# Fitting a nanobody to an acyl carrier protein

An exposed valine sits midway along a helix of this acyl carrier protein from Bacteroidota, in a hydrophobic patch bordered by acidic side chains. The binder facing it is a 112-residue nanobody. Nothing here is measured in a lab: all structures are predicted, and each effect is judged from the computed interface.

Target sequence: MENIKTDLINILKKYTLAKDVWKNFNENSSIISDLKINSARIVDIVIDLEEKYDIEITDEELEKLTCFKDIVKLIDSKIN

Starting nanobody: EVQLVESGGGLVQAGGSLRLSCVASGITLANSANAWYRQPPGNERDWVATIYRSVTVYADSVKGRFTVSRDNAKNTLYLQMNSLEPEDTATYYCWDRAADIWGQGTLVTVSS

The two are predicted to dock like this:
Amino acid sequence: MENIKTDLINILKKYTLAKDVWKNFNENSSIISDLKINSARIVDIVIDLEEKYDIEITDEELEKLTCFKDIVKLIDSKIN
Amino acid sequence: EVQLVESGGGLVQAGGSLRLSCVASGITLANSANAWYRQPPGNERDWVATIYRSVTVYADSVKGRFTVSRDNAKNTLYLQMNSLEPEDTATYYCWDRAADIWGQGTLVTVSS
Repeated sequence: MENIKTDLINILKKYTLAKDVWKNFNENSSIISDLKINSARIVDIVIDLEEKYDIEITDEELEKLTCFKDIVKLIDSKIN
Repeated sequence: EVQLVESGGGLVQAGGSLRLSCVASGITLANSANAWYRQPPGNERDWVATIYRSVTVYADSVKGRFTVSRDNAKNTLYLQMNSLEPEDTATYYCWDRAADIWGQGTLVTVSS
């Protein structure tokens, strides 16, 4: 769980344009509205996650990836 | 050899339409995410659109005007560009994420 959170933060930082958004970061932070990640980068993030953990995130699951905590839960459910 | 080849660029008047094609060889586009980028004269490459499985995503500047699609049987990525504006003038590139390769580009010029 803690390794998942660290890995996800590192992946998200690759796509964050405004670095000051991390000052207010919490587990409920929205990827688009709070971290200000371009919605186009969601596909890149999903693919990074699929490659990192050797998992498949379905199109339905991809559409539901909105906040940090939910992404962590999804990854955890697929590897455990 | 792995290769992406774009085609379909040209000169078009504002308000017009073009369809770009990107034919892949040596790789299977459907196994990856595929994207269109564009490079306006004297500027850096900007992301335009991505297709991954059944999901498509677009830059805000092209939403509602451009449509990305893929014909897996022809191993070809398409970009349908409608309601073209002079600001759409650029060299358009296709990209395959898994292989991390680019095509050579096709020039689109939109005149007013």

Numbering runs sequentially along each chain and follows no antibody scheme. Each variant is compared with the template, meaning the best design up to that point.

## The edge of CDR3

The binder's A98 has no steady contact with the target. Does predicted binding drop with A98D? No, it climbs, and the variant becomes the template.

The aspartate makes no steady contact either, but the nanobody shifts. Its T56 gains a backbone hydrogen bond to target D59, and its V57 settles against target I42. Binder R53 loses its salt bridge to D59 and its hydrogen bond to the target's I57 backbone, while binder S54 loses a backbone bond to D59. The gain may come from the new placement, though the contacts don't show why it arises.

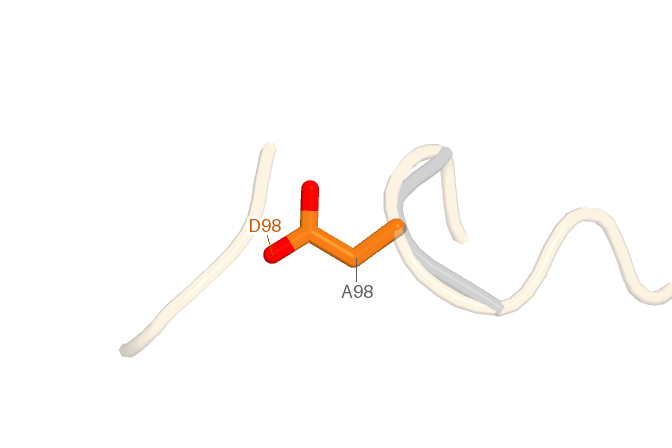
A98D, with the old side chain gray and the new one orange; target residues are blue in these close-ups, but none is near enough to appear here. Here and below, any dashes link polar atoms that lie close in one sampled model; the discussion ignores those that don't recur across predictions.

## CDR2 beside the target's acidic loop

Could T56I, at the binder residue now bonded through its backbone to target D59, cost some grip? Yes, the predicted grip loosens sharply, and no reliable pose emerges. Isoleucine keeps the same backbone groups, so that bond alone doesn't explain the loss.

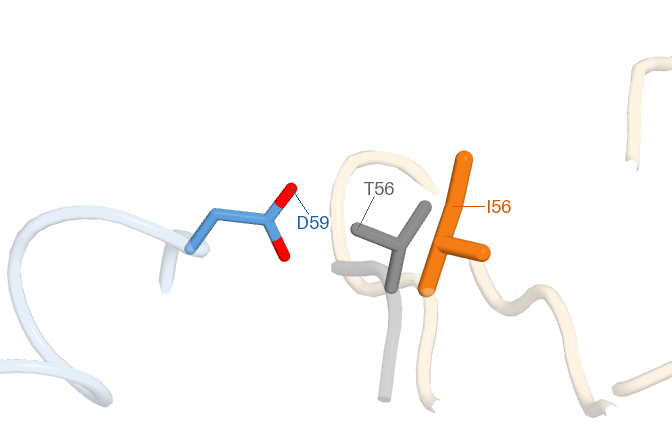
T56I beside target D59.

Binder S54 only brushes the target's E56, I57, T58 and D59. Does S54G damage binding? It does; predicted binding suffers badly, and the nanobody has no dependable placement. With so little direct contact at stake, glycine may be making the CDR2 turn too flexible.

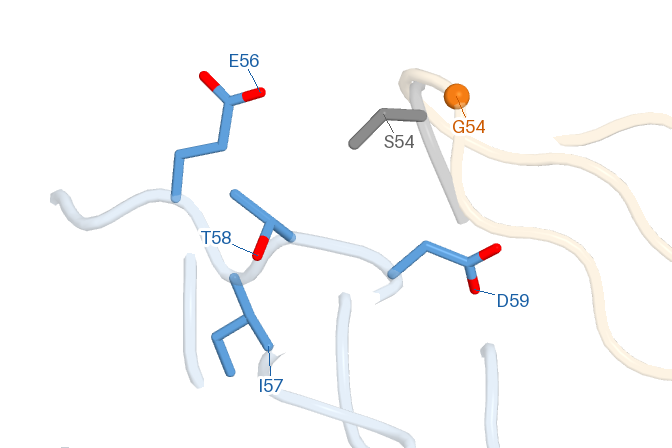
S54G with target E56, I57, T58 and D59.

Binder V55 lightly touches the target's I57, T58, D59 and L62. Is V55R worth making? Probably not; binding is predicted to fall steeply, with no convincing pose. Although the target is acidic, the spot beside L62 may be too confined and hydrophobic for a long, charged side chain.

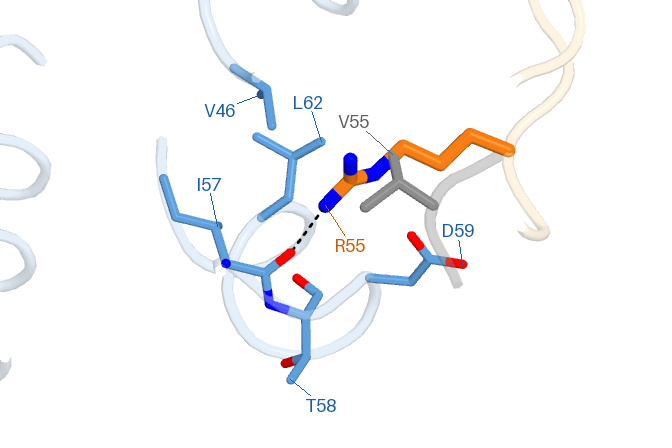
V55R among target V46, I57, T58, D59 and L62.

What is the predicted effect of V55I, at that same lightly touching valine? Positive, and the change joins A98D in the template. Isoleucine rests properly against target D59 and L62, although binder V57 loses contact with target V43. The extra carbon probably fills space that valine leaves open, while keeping the side chain nonpolar.

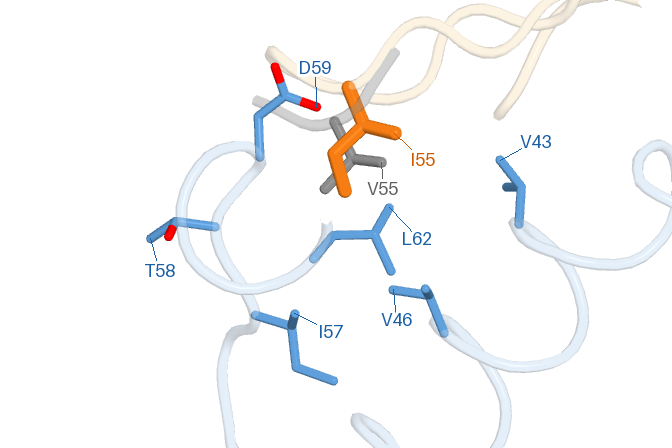
V55I among target V43, V46, D59 and L62.

## Across the helix face and its rim

R97, in the binder's CDR3, forms a salt bridge with target D44 and lies against target I47. Does predicted binding drop with R97G? Yes, drastically, and the pose becomes uncertain. Glycine removes both the positive charge that suits D44 and the carbon chain that covers I47.

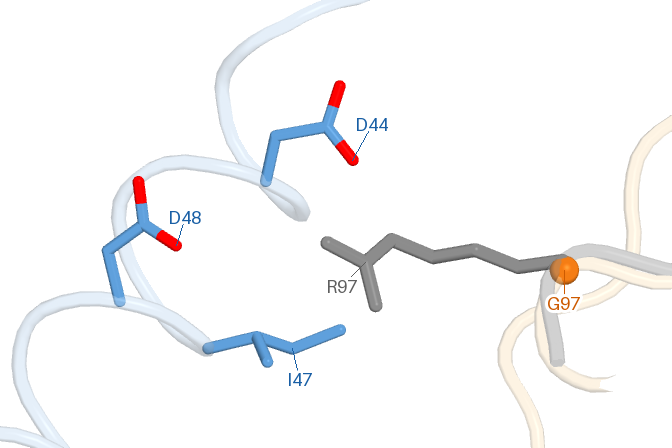
R97G near target D44, I47 and D48.

Could I55D loosen the hold where the binder's isoleucine meets target D59 and L62? Yes, the modelled grip weakens greatly, leaving no trustworthy pose. Aspartate likely sacrifices hydrophobic packing on L62 and brings a negative charge close to that of D59.

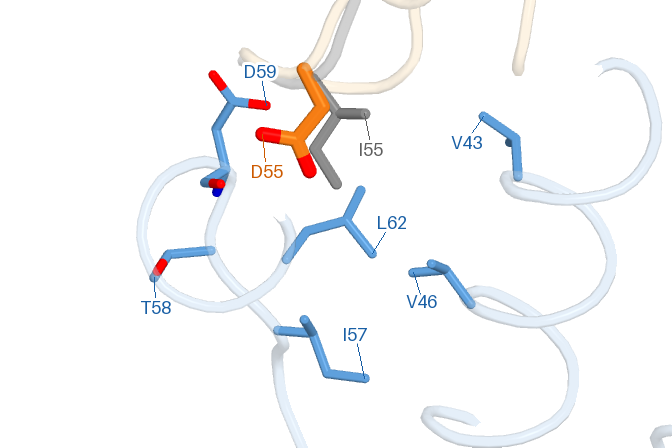
I55D among target V43, V46, D59 and L62.

In the current template, binder T56 merely grazes target D59. Does T56K damage binding? It doesn't; predicted binding is about the same, and the template keeps threonine. Lysine finds no steady partner, and binder V57 loses its contact with target I42. A positive charge near an acidic surface evidently doesn't guarantee a salt bridge.

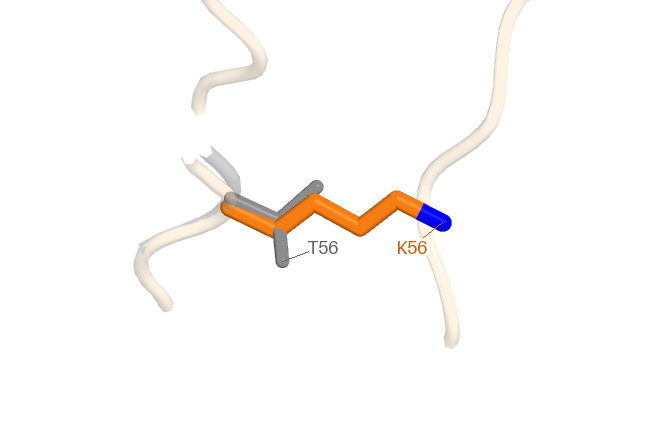
T56K, with no target residue close enough to draw.

Binder V57 sits against target I42. Is V57F worth trying? Probably not; a large fall in binding is predicted, without a credible pose. Phenylalanine is hydrophobic too, but its ring may need more room than this contact allows.

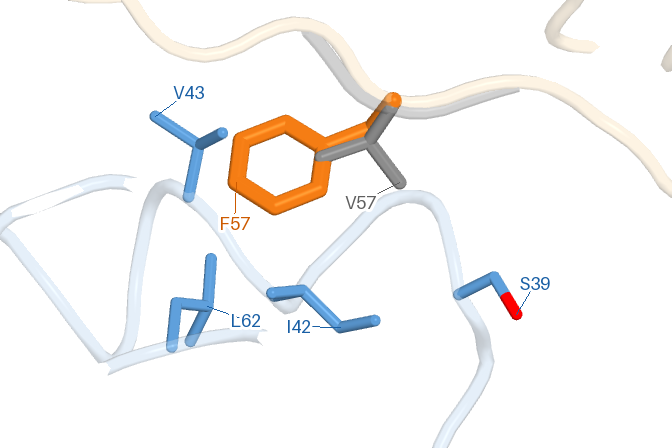
V57F near target S39, I42, V43 and L62.

Binder Y52 covers target V43 and I47 and hydrogen-bonds to target E50. What is the predicted effect of Y52L? Negative, and strongly so, with no settled pose. Leucine keeps the hydrophobic character but lacks the broad ring and the hydroxyl, and either loss could matter.

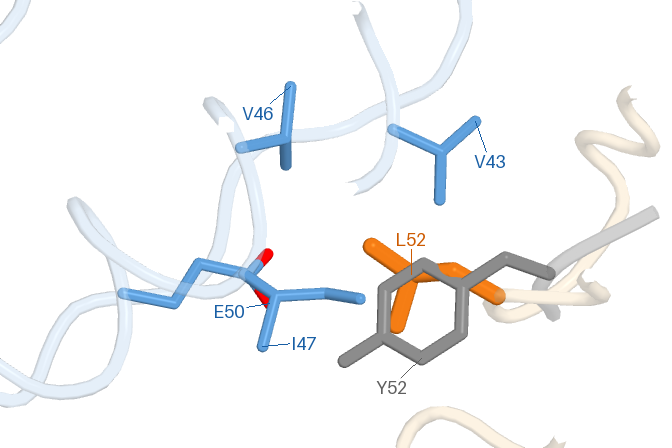
Y52L facing target V43, V46, I47 and E50.

Does predicted binding drop when R97W replaces the binder arginine that pairs with target D44 and leans on I47? Yes, it drops a long way, and no clear pose is found. Tryptophan offers plenty of surface for I47 but no charge for D44. Together with the glycine result, this suggests a need for arginine's charge or its slender reach.

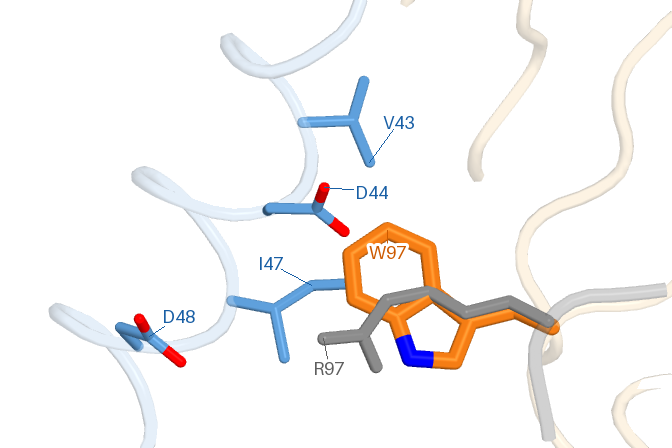
R97W near target V43, D44, I47 and D48.

Could Y52P cost grip, given the binder tyrosine's contacts with target V43, I47 and E50? Yes, the expected grip is far looser, and the placement is unreliable. Proline cannot span the patch or offer E50 a hydroxyl, and it may also distort the CDR2 backbone.

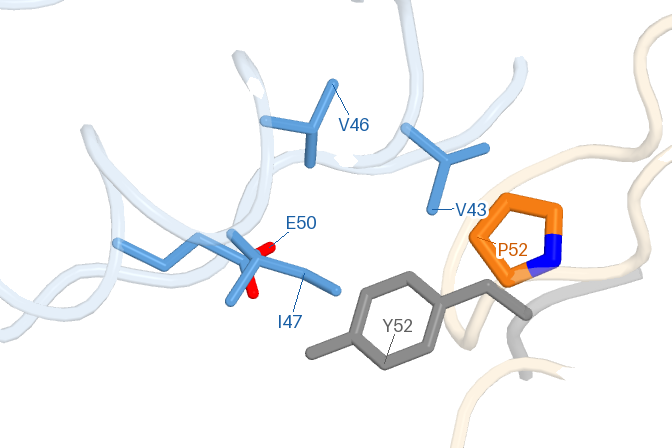
Y52P facing target V43, V46, I47 and E50.

## CDR1 and CDR2 around the hydrophobic patch

Does T56V, at the binder threonine that grazes target D59, damage binding? It doesn't; predicted binding improves, and the change enters the template alongside A98D and V55I.

Valine still only skims D59, but binder Y52 now also reaches target V46. Since valine has nearly threonine's shape, the benefit may be a small adjustment of the loop. The contacts leave unexplained why lysine is tolerated here while isoleucine, tried on an earlier template, fares so poorly.

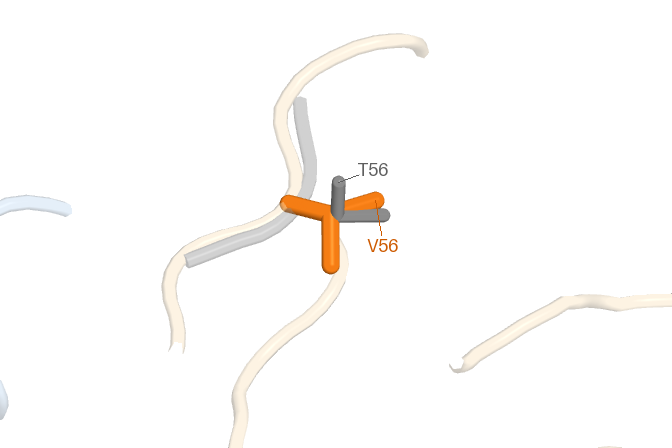
T56V, with no target residue close enough to draw.

A33, in the binder's CDR1, just brushes target V43 and I47. Is A33V worth making? Probably not; binding is predicted to fall, and alanine stays. Valine does press against V43, but binder Y52 loses target V46 and binder R97 loses target I47. The added bulk seems to gain its own contact at its neighbours' expense.

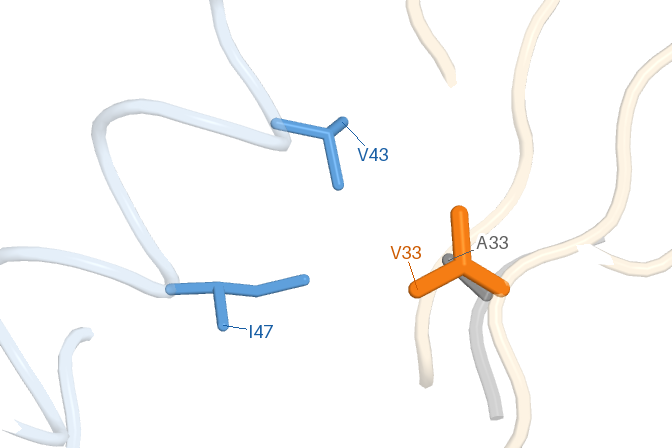
A33V beside target V43 and I47.

Binder I55 nestles against target D59 and L62. What is the predicted effect of I55P? Negative, by a wide margin, with no dependable pose. Proline is nonpolar, but it probably lacks isoleucine's reach and may bend the turn out of shape.

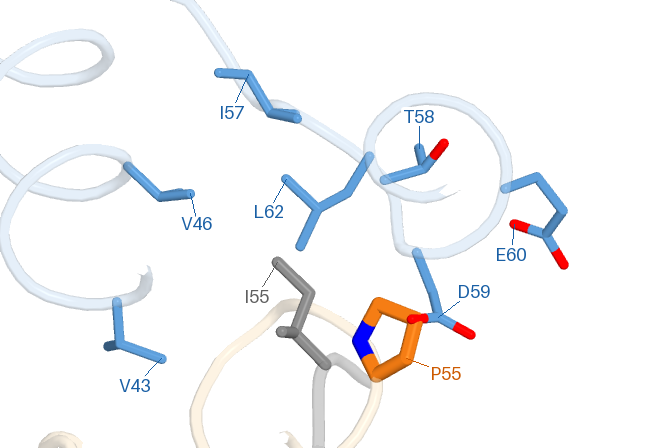
I55P among target V43, V46, D59, E60 and L62.

Binder Y52 now spans target V43, V46 and I47 while bonding to E50. Does predicted binding drop with Y52I? Yes, severely, and the nanobody has no convincing placement. As with leucine and proline, an aliphatic side chain seems unable to replace a flat ring with a polar tip.

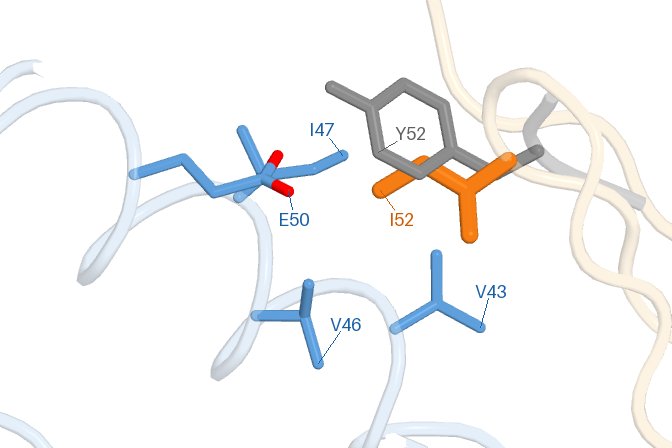
Y52I facing target V43, V46, I47 and E50.

## What this target wants

The best design carries A98D, V55I and T56V. Its predicted binding is far better than that of the starting nanobody, though the modelled interface is only moderately confident.

Final nanobody: EVQLVESGGGLVQAGGSLRLSCVASGITLANSANAWYRQPPGNERDWVATIYRSIVVYADSVKGRFTVSRDNAKNTLYLQMNSLEPEDTATYYCWDRDADIWGQGTLVTVSS

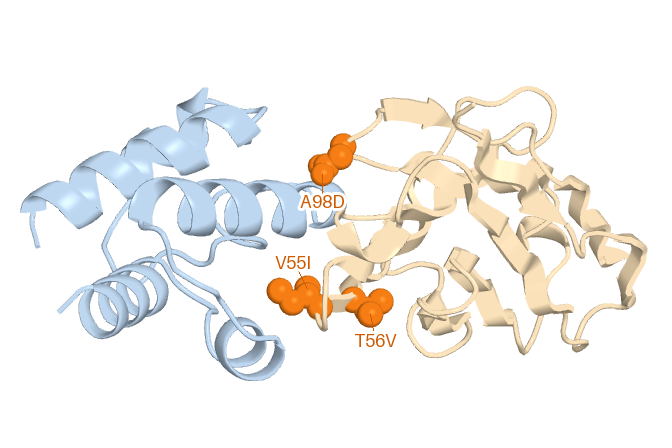
The whole final complex, with the target pale blue, the binder pale orange and the changed side chains as orange spheres.

The predictions favor close coverage of the hydrophobic patch, with polar partners for the acids around it. At binder position 52 they favor tyrosine, which covers target V43, V46 and I47 and bonds to E50. At 97 they favor arginine, serving target D44 and I47 at once. Isoleucine suits binder position 55, against target D59 and L62, and valine suits 57, against target I42.

Three contacting binder residues are never varied, so their importance is untested. W47 lies on target S39 and A40, T50 meets target V43, and R53 forms salt bridges with target E50 and E56.

At the binder's margins, the predictions favor alanine at 33, serine at 54, valine at 56 and aspartate at 98, all with little or no direct contact. They argue against extra bulk at 33 or 57, glycine at 54, arginine, aspartate or proline at 55, and isoleucine at 56, and against giving up the tyrosine at 52 or the arginine at 97.